# Tuning an antibody against an Arm DNA-binding domain

The target is an Arm DNA-binding domain-containing protein from Gammaproteobacteria, and the sequence shown may be just one domain of it. The binding site combines a helical surface, offering both hydrophobic and charged side chains, with neighboring strands that add more aromatic and aliphatic ones.

Target sequence: MALSDTKLRGLYGKPYSGPAEITEGDGLSVRITPAGTITFQYRYRWNGKPVRLTVGRYPSTSLKYARVIVGEMRALYM

The binder is an antibody Fv, numbered sequentially along each chain.

Starting design: VH: EVKLLESGPGLVQPSQTLSLTCTVSGFSSPIYVDSWVRQPPGKGLEWIAAIVWWGKELYNSALKSRLSINRDTSKSQVFLKMNSLQTEDTAIYFCTRKEIPNSRFYWGPGTMVTVSS VL: DIQMTQSPPSLSASLGDKVTITCQASQDISIVLAWYQQKPGKAPRQLIRYASVLMLGTPSRFSGSGSGRDFSFSISNVASEDIASYYCLQTRKLLTFGAGTKLEIK

Structure prediction before any mutation:
């Protein structure tokens, strides 16, 4: 499932009843509240344990920058 | 806000081992990279080594054989050792923290290390 | 490892001039590039993150642009307090500084 700026713009700040988490791949996901608050997260495994780190909130953190941040974290992970 | 402070020996002799400590204080993102950066007098900035938030050590390939970086997370300290010192290693040594999510760097004031007989 | 080629190594400008400094990366670094100002005897001060985003407190006469491999940094309306050395820094893969540019006011 891929994220897009159009999709996030449509979801932001509106009542939301869909899945609490939408994944893009490569560890990037968003967490969405019923009130339409959108948080970007980096998800990966460390020593078999799932790790979830918050990298920013839409719209102050854009999808473009969330992807850059996760790319940096992925490069340091491997 | 993050504050960093370097401490080191000042004057050391060639062939000896340099030991530097960076003490980090203040509120910080848990996603960061701590680095040592040096600057010889009148010259540019050179990255030496780093340790990432989960503990991976990274080294400048040209210097790697002489370097060791580690940390004590309970004391918020980062350590650098550099063996086989030469006069060319004379520089100001800075520590710096990059907070990855906001791409903000914090710098210590630096500590001068002079390698001389 | 990624090399950063910064030019020019020095600049001489008059007050009010616009000056431009460039950095070229040996491989694609996306926008993961910072610009620094350093005055003699001081730690570097970060002016710009992500190639073009001004840090809080950076005067608006400073600007940056670029992505991939080619980056530029400009100071419009150069002022006497801008006398410093300027560095780019890539952090996409390890860390690499440009060689620096010394700005003087004539």
């Amino acid at each position: 499932m891929a994220l897009s700026d159009t999709k996030l713009r449509g979801l932001y700040g509106k009542p939301y009843s869909g899945p609490a988490e939408i994944t893009e791949g490569d560890g990037l996901s968003v967490r969405i509240t019923p009130a339409g608050t959108i948080t970007f997260q980096y998800r990966y495994r460390w020593n078999g344990k799932p790790v979830r780190l918050t990298v920013g909130r839409y719209p102050s953190t854009s999808l473009k920058y969330a992807r850059v941040i996760v790319g940096e974290m992925r490069a340091l992970y491997m | 806000e993050v504050k960093l402070l370097e401490s080191g020996p000042g004057l050391v002799q060639p062939s000896q081992t340099l030991s530097l400590t960076c003490t980090v204080s203040g509120f910080s993102s848990p996603i960061y990279v701590d680095s040592w950066v040096r600057q010889p007098p009148g010259k540019g900035l050179e990255w030496i080594a780093a340790i990432v938030w989960w503990g991976k050590e990274l080294y400048n390939s040209a210097l790697k054989s002489r370097l060791s970086i580690n940390r004590d997370t309970s004391k918020s300290q980062v350590f650098l050792k550099m063996n086989s010192l030469q006069t060319e290693d004379t520089a100001i040594y800075f520590c710096t923290r990059k907070e990855i999510p906001n791409s903000r760097f914090y710098w210590g004031p630096g500590t001068m290390v002079t390698v001389s007989s | 490892d990624i090399q950063m080629t910064q030019s020019p190594p020095s600049l001489s400008a008059s007050l009010g001039d616009k000056v431009t400094i460039t950095c070229q990366a040996s491989q694609d670094i996306s926008i993961v590039l910072a610009w620094y100002q350093q005055k003699p005897g001081k730690a570097p001060r970060q002016l710009i993150r992500y190639a073009s985003v001004l840090m809080l407190g950076t005067p608006s006469r400073f600007s940056g642009s670029g992505s991939g491999r080619d980056f530029s940094f400009s100071i419009s309306n150069v002022a006497s307090e801008d006398i410093a050395s300027y560095y780019c820094l890539q952090t996409r893969k390890l860390l690499t500084f440009g060689a620096g540019t010394k700005l003087e006011i004539k």

Every structure here is predicted, and every effect on binding is computed from those models rather than measured. Each round alters the parent sequence, meaning the best design so far, and is compared with it.

## The CDR3 loops and the edge of the site

Q: Round 1 pairs heavy-chain I100V with light-chain R92I. Ile100 rests against target Glu72, while Arg92 only grazes target Gly71 and Ala75. How does the pair fare?

A: It ranks lower and is dropped. Val100 lies against target Met73 and Leu76 instead, and Ile92 makes no lasting contact. Heavy-chain Val52 loses target Leu76, and heavy-chain Trp53 trades target Leu53 for Trp46 and Tyr77. The heavy chain may be settling into a poorer fit, though either change could be responsible.

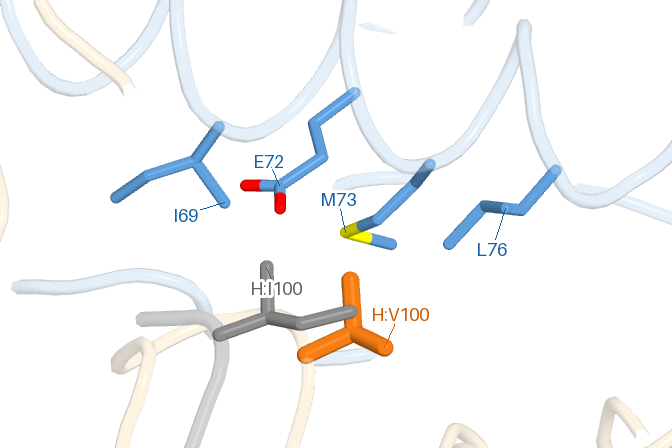
Heavy-chain I100V with target Ile69, Glu72, Met73 and Leu76; in close-ups the old side chain is gray, the new one orange and the target's residues blue. Only one of the repeated predictions is pictured each time, with dashes for its possible hydrogen bonds; the discussion ignores those that don't recur across predictions.

Q: Round 2 makes heavy-chain K98H and P101T. Lys98 forms a salt bridge with target Glu72, and Pro101 brushes target Val55 and Ile69. What happens?

A: Predicted affinity increases, and both changes enter the parent sequence. His98 keeps only a faint contact with Glu72, while Thr101 nestles against Val55. Replacing proline may free the loop to meet the strand, outweighing the lost salt bridge, but the two effects are not separated.

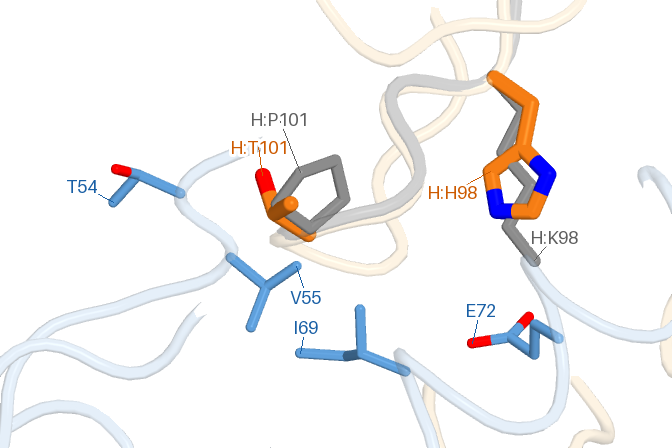
Heavy-chain P101T and K98H with target Thr54, Val55, Ile69 and Glu72.

Q: In this parent, heavy-chain Lys56 hydrogen-bonds to the backbone of target Leu76, and light-chain Arg92 to that of target Gly71. What do heavy-chain K56S and light-chain R92S do in round 3?

A: The ranking is about the same, so the parent stays. Both bonds disappear, leaving Ser56 skimming target Trp46 and Ser92 skimming target Ala75. Bonds made by long, flexible side chains may be worth little here, since water offers alternative partners.

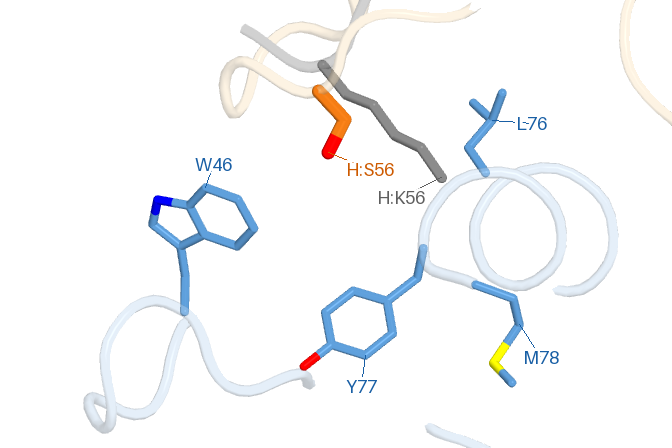
Heavy-chain K56S with target Trp46, Leu76, Tyr77 and Met78.

Q: Round 4 tries light-chain K93R, where the lysine has no persistent contact with the target. Does it matter?

A: The change is computed to be neutral and is not kept. Arginine preserves the charge and likewise finds no steady partner.

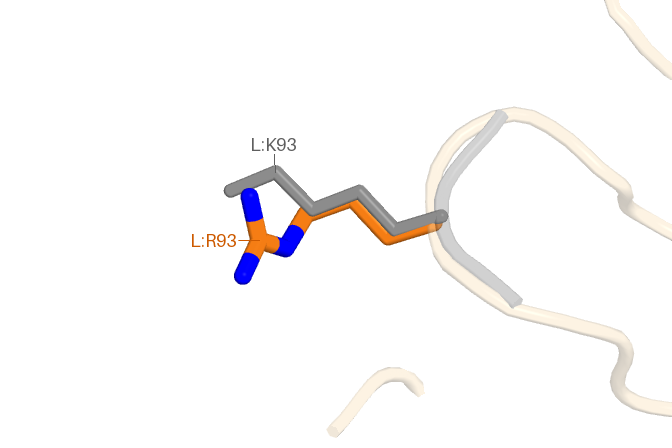
Light-chain K93R, with no target residue close enough to be drawn.

## Across the helical face

Q: Round 5 combines heavy-chain I100F with light-chain Y50I and R92A. Ile100 leans on target Glu72, Tyr50 covers target Tyr65 and Val68, and Arg92 bonds to the backbone of target Gly71. What is the result?

A: The trio is computed to be strongly unfavorable and is discarded. The model can no longer place the antibody reliably, so there are no new contacts to interpret. Three positions facing the helix may be too many to disturb together.

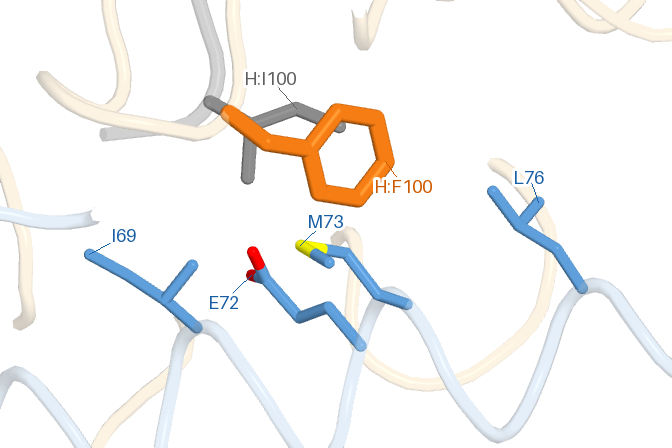
Heavy-chain I100F with target Ile69, Glu72, Met73 and Leu76.

Q: Round 6 makes heavy-chain I100F alone, again replacing the isoleucine beside target Glu72. How does it compare with the parent?

A: Predicted affinity decreases, and Ile100 stays. Phe100 reaches target Glu72, Met73 and Leu76, and light-chain Tyr50 gains a hydrogen bond to Glu72. The rigid ring may fit awkwardly despite touching more. This loss is smaller than in round 5, suggesting that the light-chain changes contribute there.

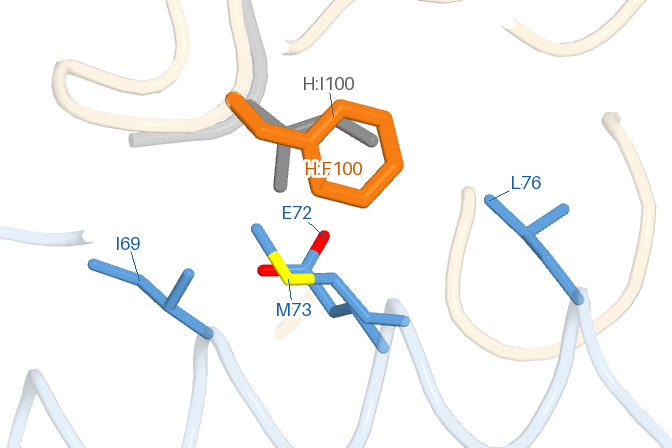
Heavy-chain I100F, as a single change, with target Ile69, Glu72, Met73 and Leu76.

Q: Round 7 brings heavy-chain I31V and H98Q together with light-chain Y50P. Ile31 sits against target Leu53 and Met73, His98 grazes target Glu72, and Tyr50 lies over target Tyr65 and Val68. Where does this rank?

A: It ranks far lower, yields no dependable binding arrangement, and is set aside. Proline removes the aromatic ring and constrains the backbone, making Y50P a plausible cause, but the other two changes cannot be cleared.

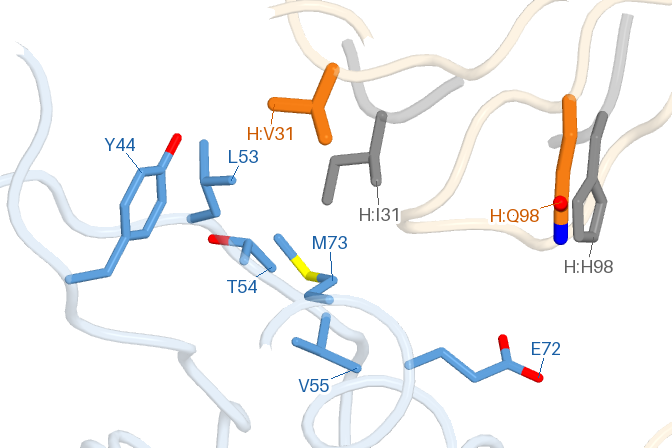
Heavy-chain I31V and H98Q with target Tyr44, Leu53, Thr54, Val55, Glu72 and Met73.

Q: Heavy-chain His98 lightly touches target Glu72, and heavy-chain Thr101 meets target Val55. What follows from H98L and T101L in round 8?

A: The pair is expected to hurt and is not adopted. Leu101 still meets Val55, but Leu98 has no stable contact. Light-chain Tyr50 gains a hydrogen bond to Glu72, while heavy-chain Ile100 loses Glu72 and heavy-chain Trp54 loses target Leu76. The leucines may shift the loop without adding useful hydrophobic burial.

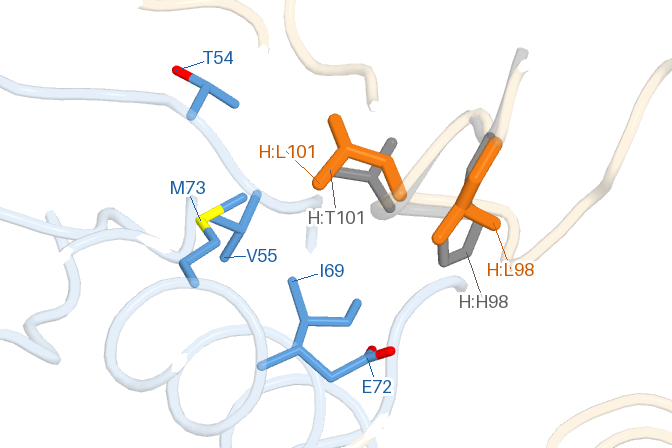
Heavy-chain T101L and H98L with target Thr54, Val55, Ile69, Glu72 and Met73.

Q: Light-chain Val32 presses against target Glu72. What does V32A do in round 9?

A: This change is computed to be favorable and joins the parent sequence. Ala32 only brushes target Val68 and Glu72. Light-chain Arg92 now lies against target Gly71, while heavy-chain Ile100 loses its contact with Glu72. The smaller side chain probably eases crowding around the glutamate and lets the light chain seat better.

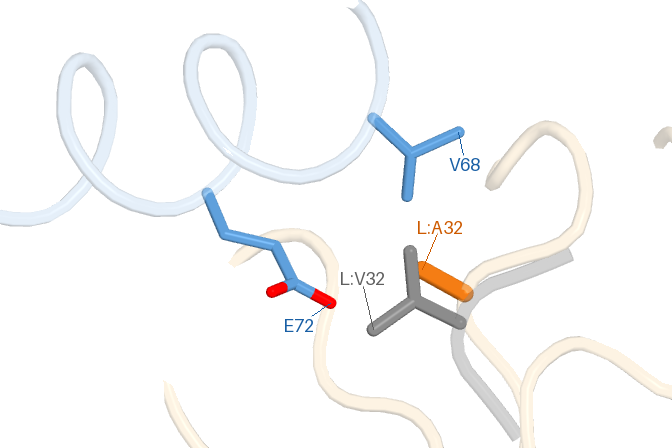
Light-chain V32A with target Val68 and Glu72.

## The heavy-chain CDR1 and CDR2 and the light-chain CDR3

Q: Round 10 makes heavy-chain S29G, at a serine with no regular target contact. What is the effect?

A: Predicted affinity is essentially unchanged, and the serine stays. Glycine makes no lasting contact either, and any added flexibility seems to matter little.

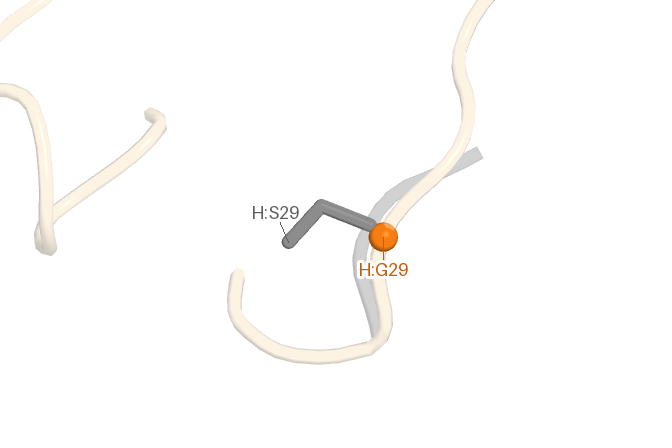
Heavy-chain S29G, with no target residue near enough to be drawn.

Q: Round 11 combines heavy-chain W54F with light-chain L94R and L95Y. Trp54 contacts target Trp46, Leu76 and Tyr77, while neither leucine steadily touches the target. How do the three fare?

A: The design ranks higher, and all three are carried forward. Phe54 keeps Trp46 and Tyr77, Tyr95 grazes Leu76, and Arg94 has no steady partner. Heavy-chain Trp53 gains a hydrogen bond to target Tyr44, heavy-chain Lys56 gains one to the backbone of target Met78, and light-chain Ala32 closes on target Glu72. A smaller ring may let the CDR2 loop sit more snugly, though the credit belongs to the group.

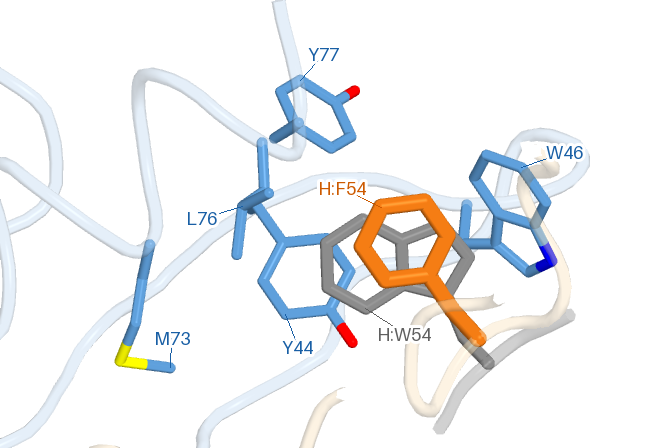
Heavy-chain W54F with target Tyr44, Trp46, Met73, Leu76 and Tyr77.

Q: Light-chain Tyr95 makes only glancing contact with target Leu76. What happens with Y95R in round 12?

A: Predicted affinity decreases, so the tyrosine remains. Arg95 grazes Leu76 too, and the contacts do not explain the difference. Perhaps the ring supports the antibody's own loops, or a charge is unwelcome beside leucine.

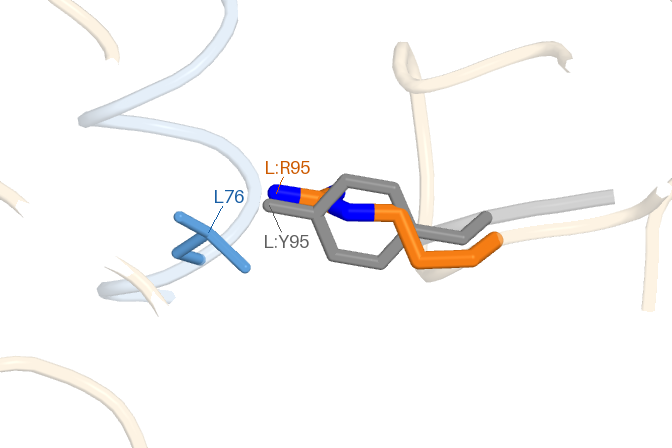
Light-chain Y95R with target Leu76.

## Where helix and strands meet the loops

Q: Round 13 makes light-chain Y50F and R92H. Tyr50 covers target Tyr65 and Val68, while Arg92 lies against target Gly71 and bonds to its backbone. How does the ranking respond?

A: It stays roughly level, and the parent is retained. Phe50 holds both contacts and adds target Ile69, and light-chain Ile31 picks up target Lys64. His92 merely skims target Gly71, Glu72 and Ala75. The tyrosine hydroxyl looks dispensable, although a gain and a loss could be canceling.

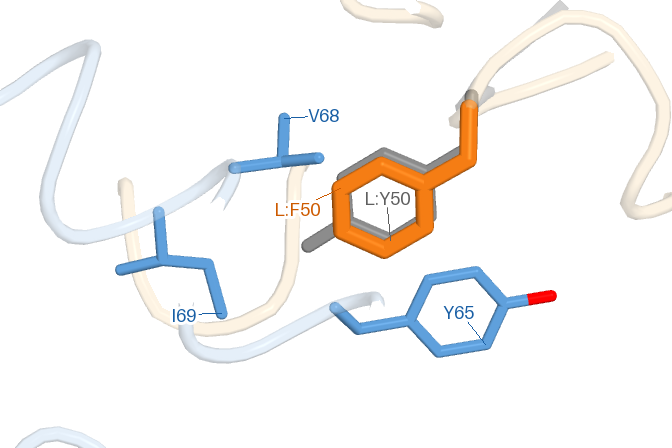
Light-chain Y50F with target Tyr65, Val68 and Ile69.

Q: Round 14 tries heavy-chain H98K and T101W. His98 is in faint contact with target Glu72, and Thr101 rests on target Val55. What comes of it?

A: Predicted affinity decreases sharply, and neither change is kept. Yet Lys98 restores the salt bridge, and Trp101 contacts target Thr54 and Val55 while bonding to the Thr54 backbone. The backbone of heavy-chain Phe54 also bonds to target Trp46, while light-chain Arg92 loses its bond to target Gly71. The contacts hardly explain so large a drop; tryptophan's bulk may strain the fit, but it is not tested alone.

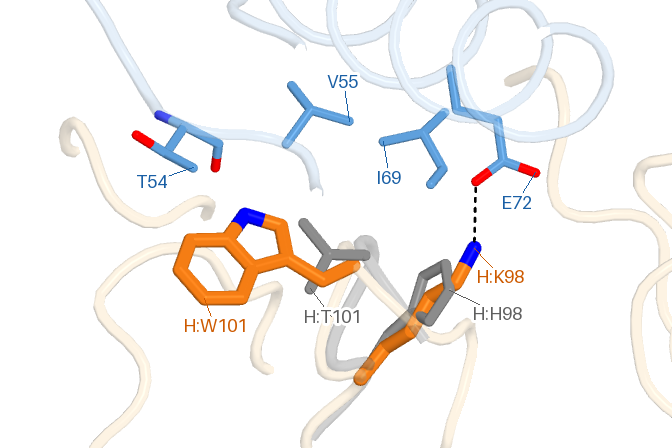
Heavy-chain T101W and H98K with target Thr54, Val55, Ile69 and Glu72.

Q: Heavy-chain Phe54 lies against target Trp46 and Tyr77, and light-chain Tyr50 against target Tyr65 and Val68. What do heavy-chain F54W and light-chain Y50I do in round 15?

A: Together they are expected to hurt, and the parent stands. Trp54 adds target Tyr44 and Leu76, and other heavy-chain contacts appear, including Ile100 with target Ile69. However, Ile50 keeps only Tyr65, which light-chain Ile31 loses. Thinner coverage of the helix may outweigh the heavy chain's gains, or the larger ring may itself fit less well.

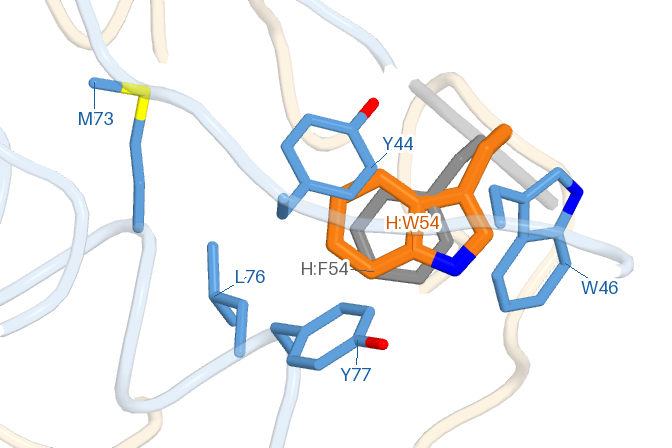
Heavy-chain F54W with target Tyr44, Trp46, Met73, Leu76 and Tyr77.

Q: Round 16 makes light-chain S30A, where the serine just reaches target Val68. Is there an effect?

A: The change is computed to make little difference and is left out. Ala30 has no steady contact, suggesting that the serine's touch contributes little.

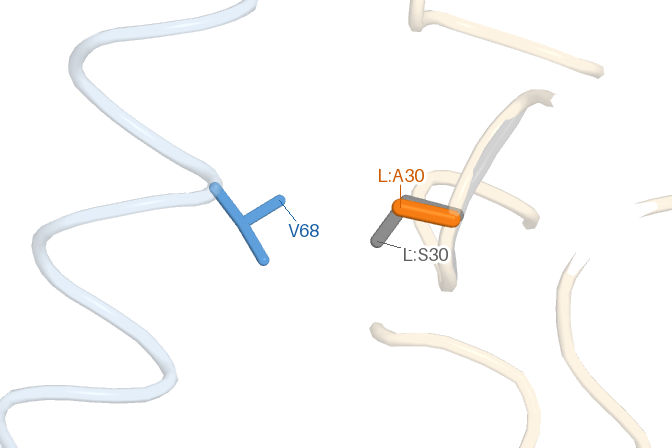
Light-chain S30A with target Val68.

## The whole interface

The best design comes from round 11. It carries heavy-chain W54F, K98H and P101T with light-chain V32A, L94R and L95Y. It ranks far higher than the start, and its interface is predicted with confidence.

Final design: VH: EVKLLESGPGLVQPSQTLSLTCTVSGFSSPIYVDSWVRQPPGKGLEWIAAIVWFGKELYNSALKSRLSINRDTSKSQVFLKMNSLQTEDTAIYFCTRHEITNSRFYWGPGTMVTVSS VL: DIQMTQSPPSLSASLGDKVTITCQASQDISIALAWYQQKPGKAPRQLIRYASVLMLGTPSRFSGSGSGRDFSFSISNVASEDIASYYCLQTRKRYTFGAGTKLEIK

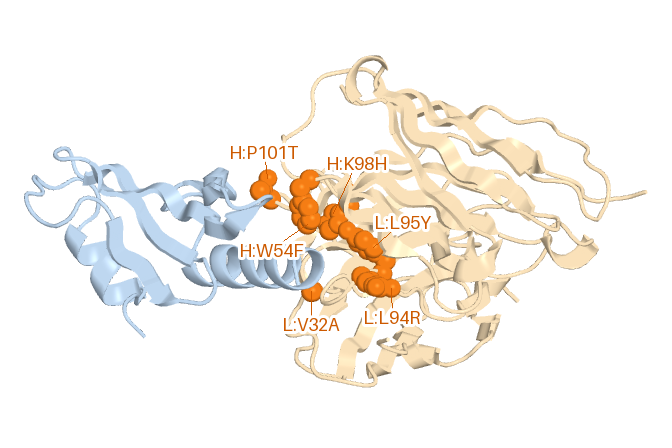
The final complex, with the target pale blue, the binder pale orange and side chains that differ from the start as orange spheres.

The predictions favor hydrophobic and aromatic coverage across the site. Heavy-chain Ile31 and Trp53 cover target Leu53 and Met73, with Trp53 also bonding to target Tyr44. Heavy-chain Val52 meets target Leu76, and heavy-chain Phe54 meets target Trp46 and Tyr77. Light-chain Ile31 and an aromatic ring at light-chain position 50 cover target Tyr65 and Val68.

Toward the center, the models prefer modest side chains: heavy-chain Ile100 against target Met73, heavy-chain Thr101 against target Val55, and light-chain Ala32 beside target Glu72. That glutamate takes a hydrogen bond from light-chain Thr91 and appears not to need a salt bridge. The backbone bonds made by heavy-chain Lys56 and light-chain Arg92 look replaceable.

The predictions argue against phenylalanine at heavy-chain 100 and arginine in place of light-chain Tyr95. On evidence from combined changes only, they also discourage bulk at heavy-chain 101 and loss of the ring at light-chain 50. Against this target, they favor a comfortable fit over simply touching more residues.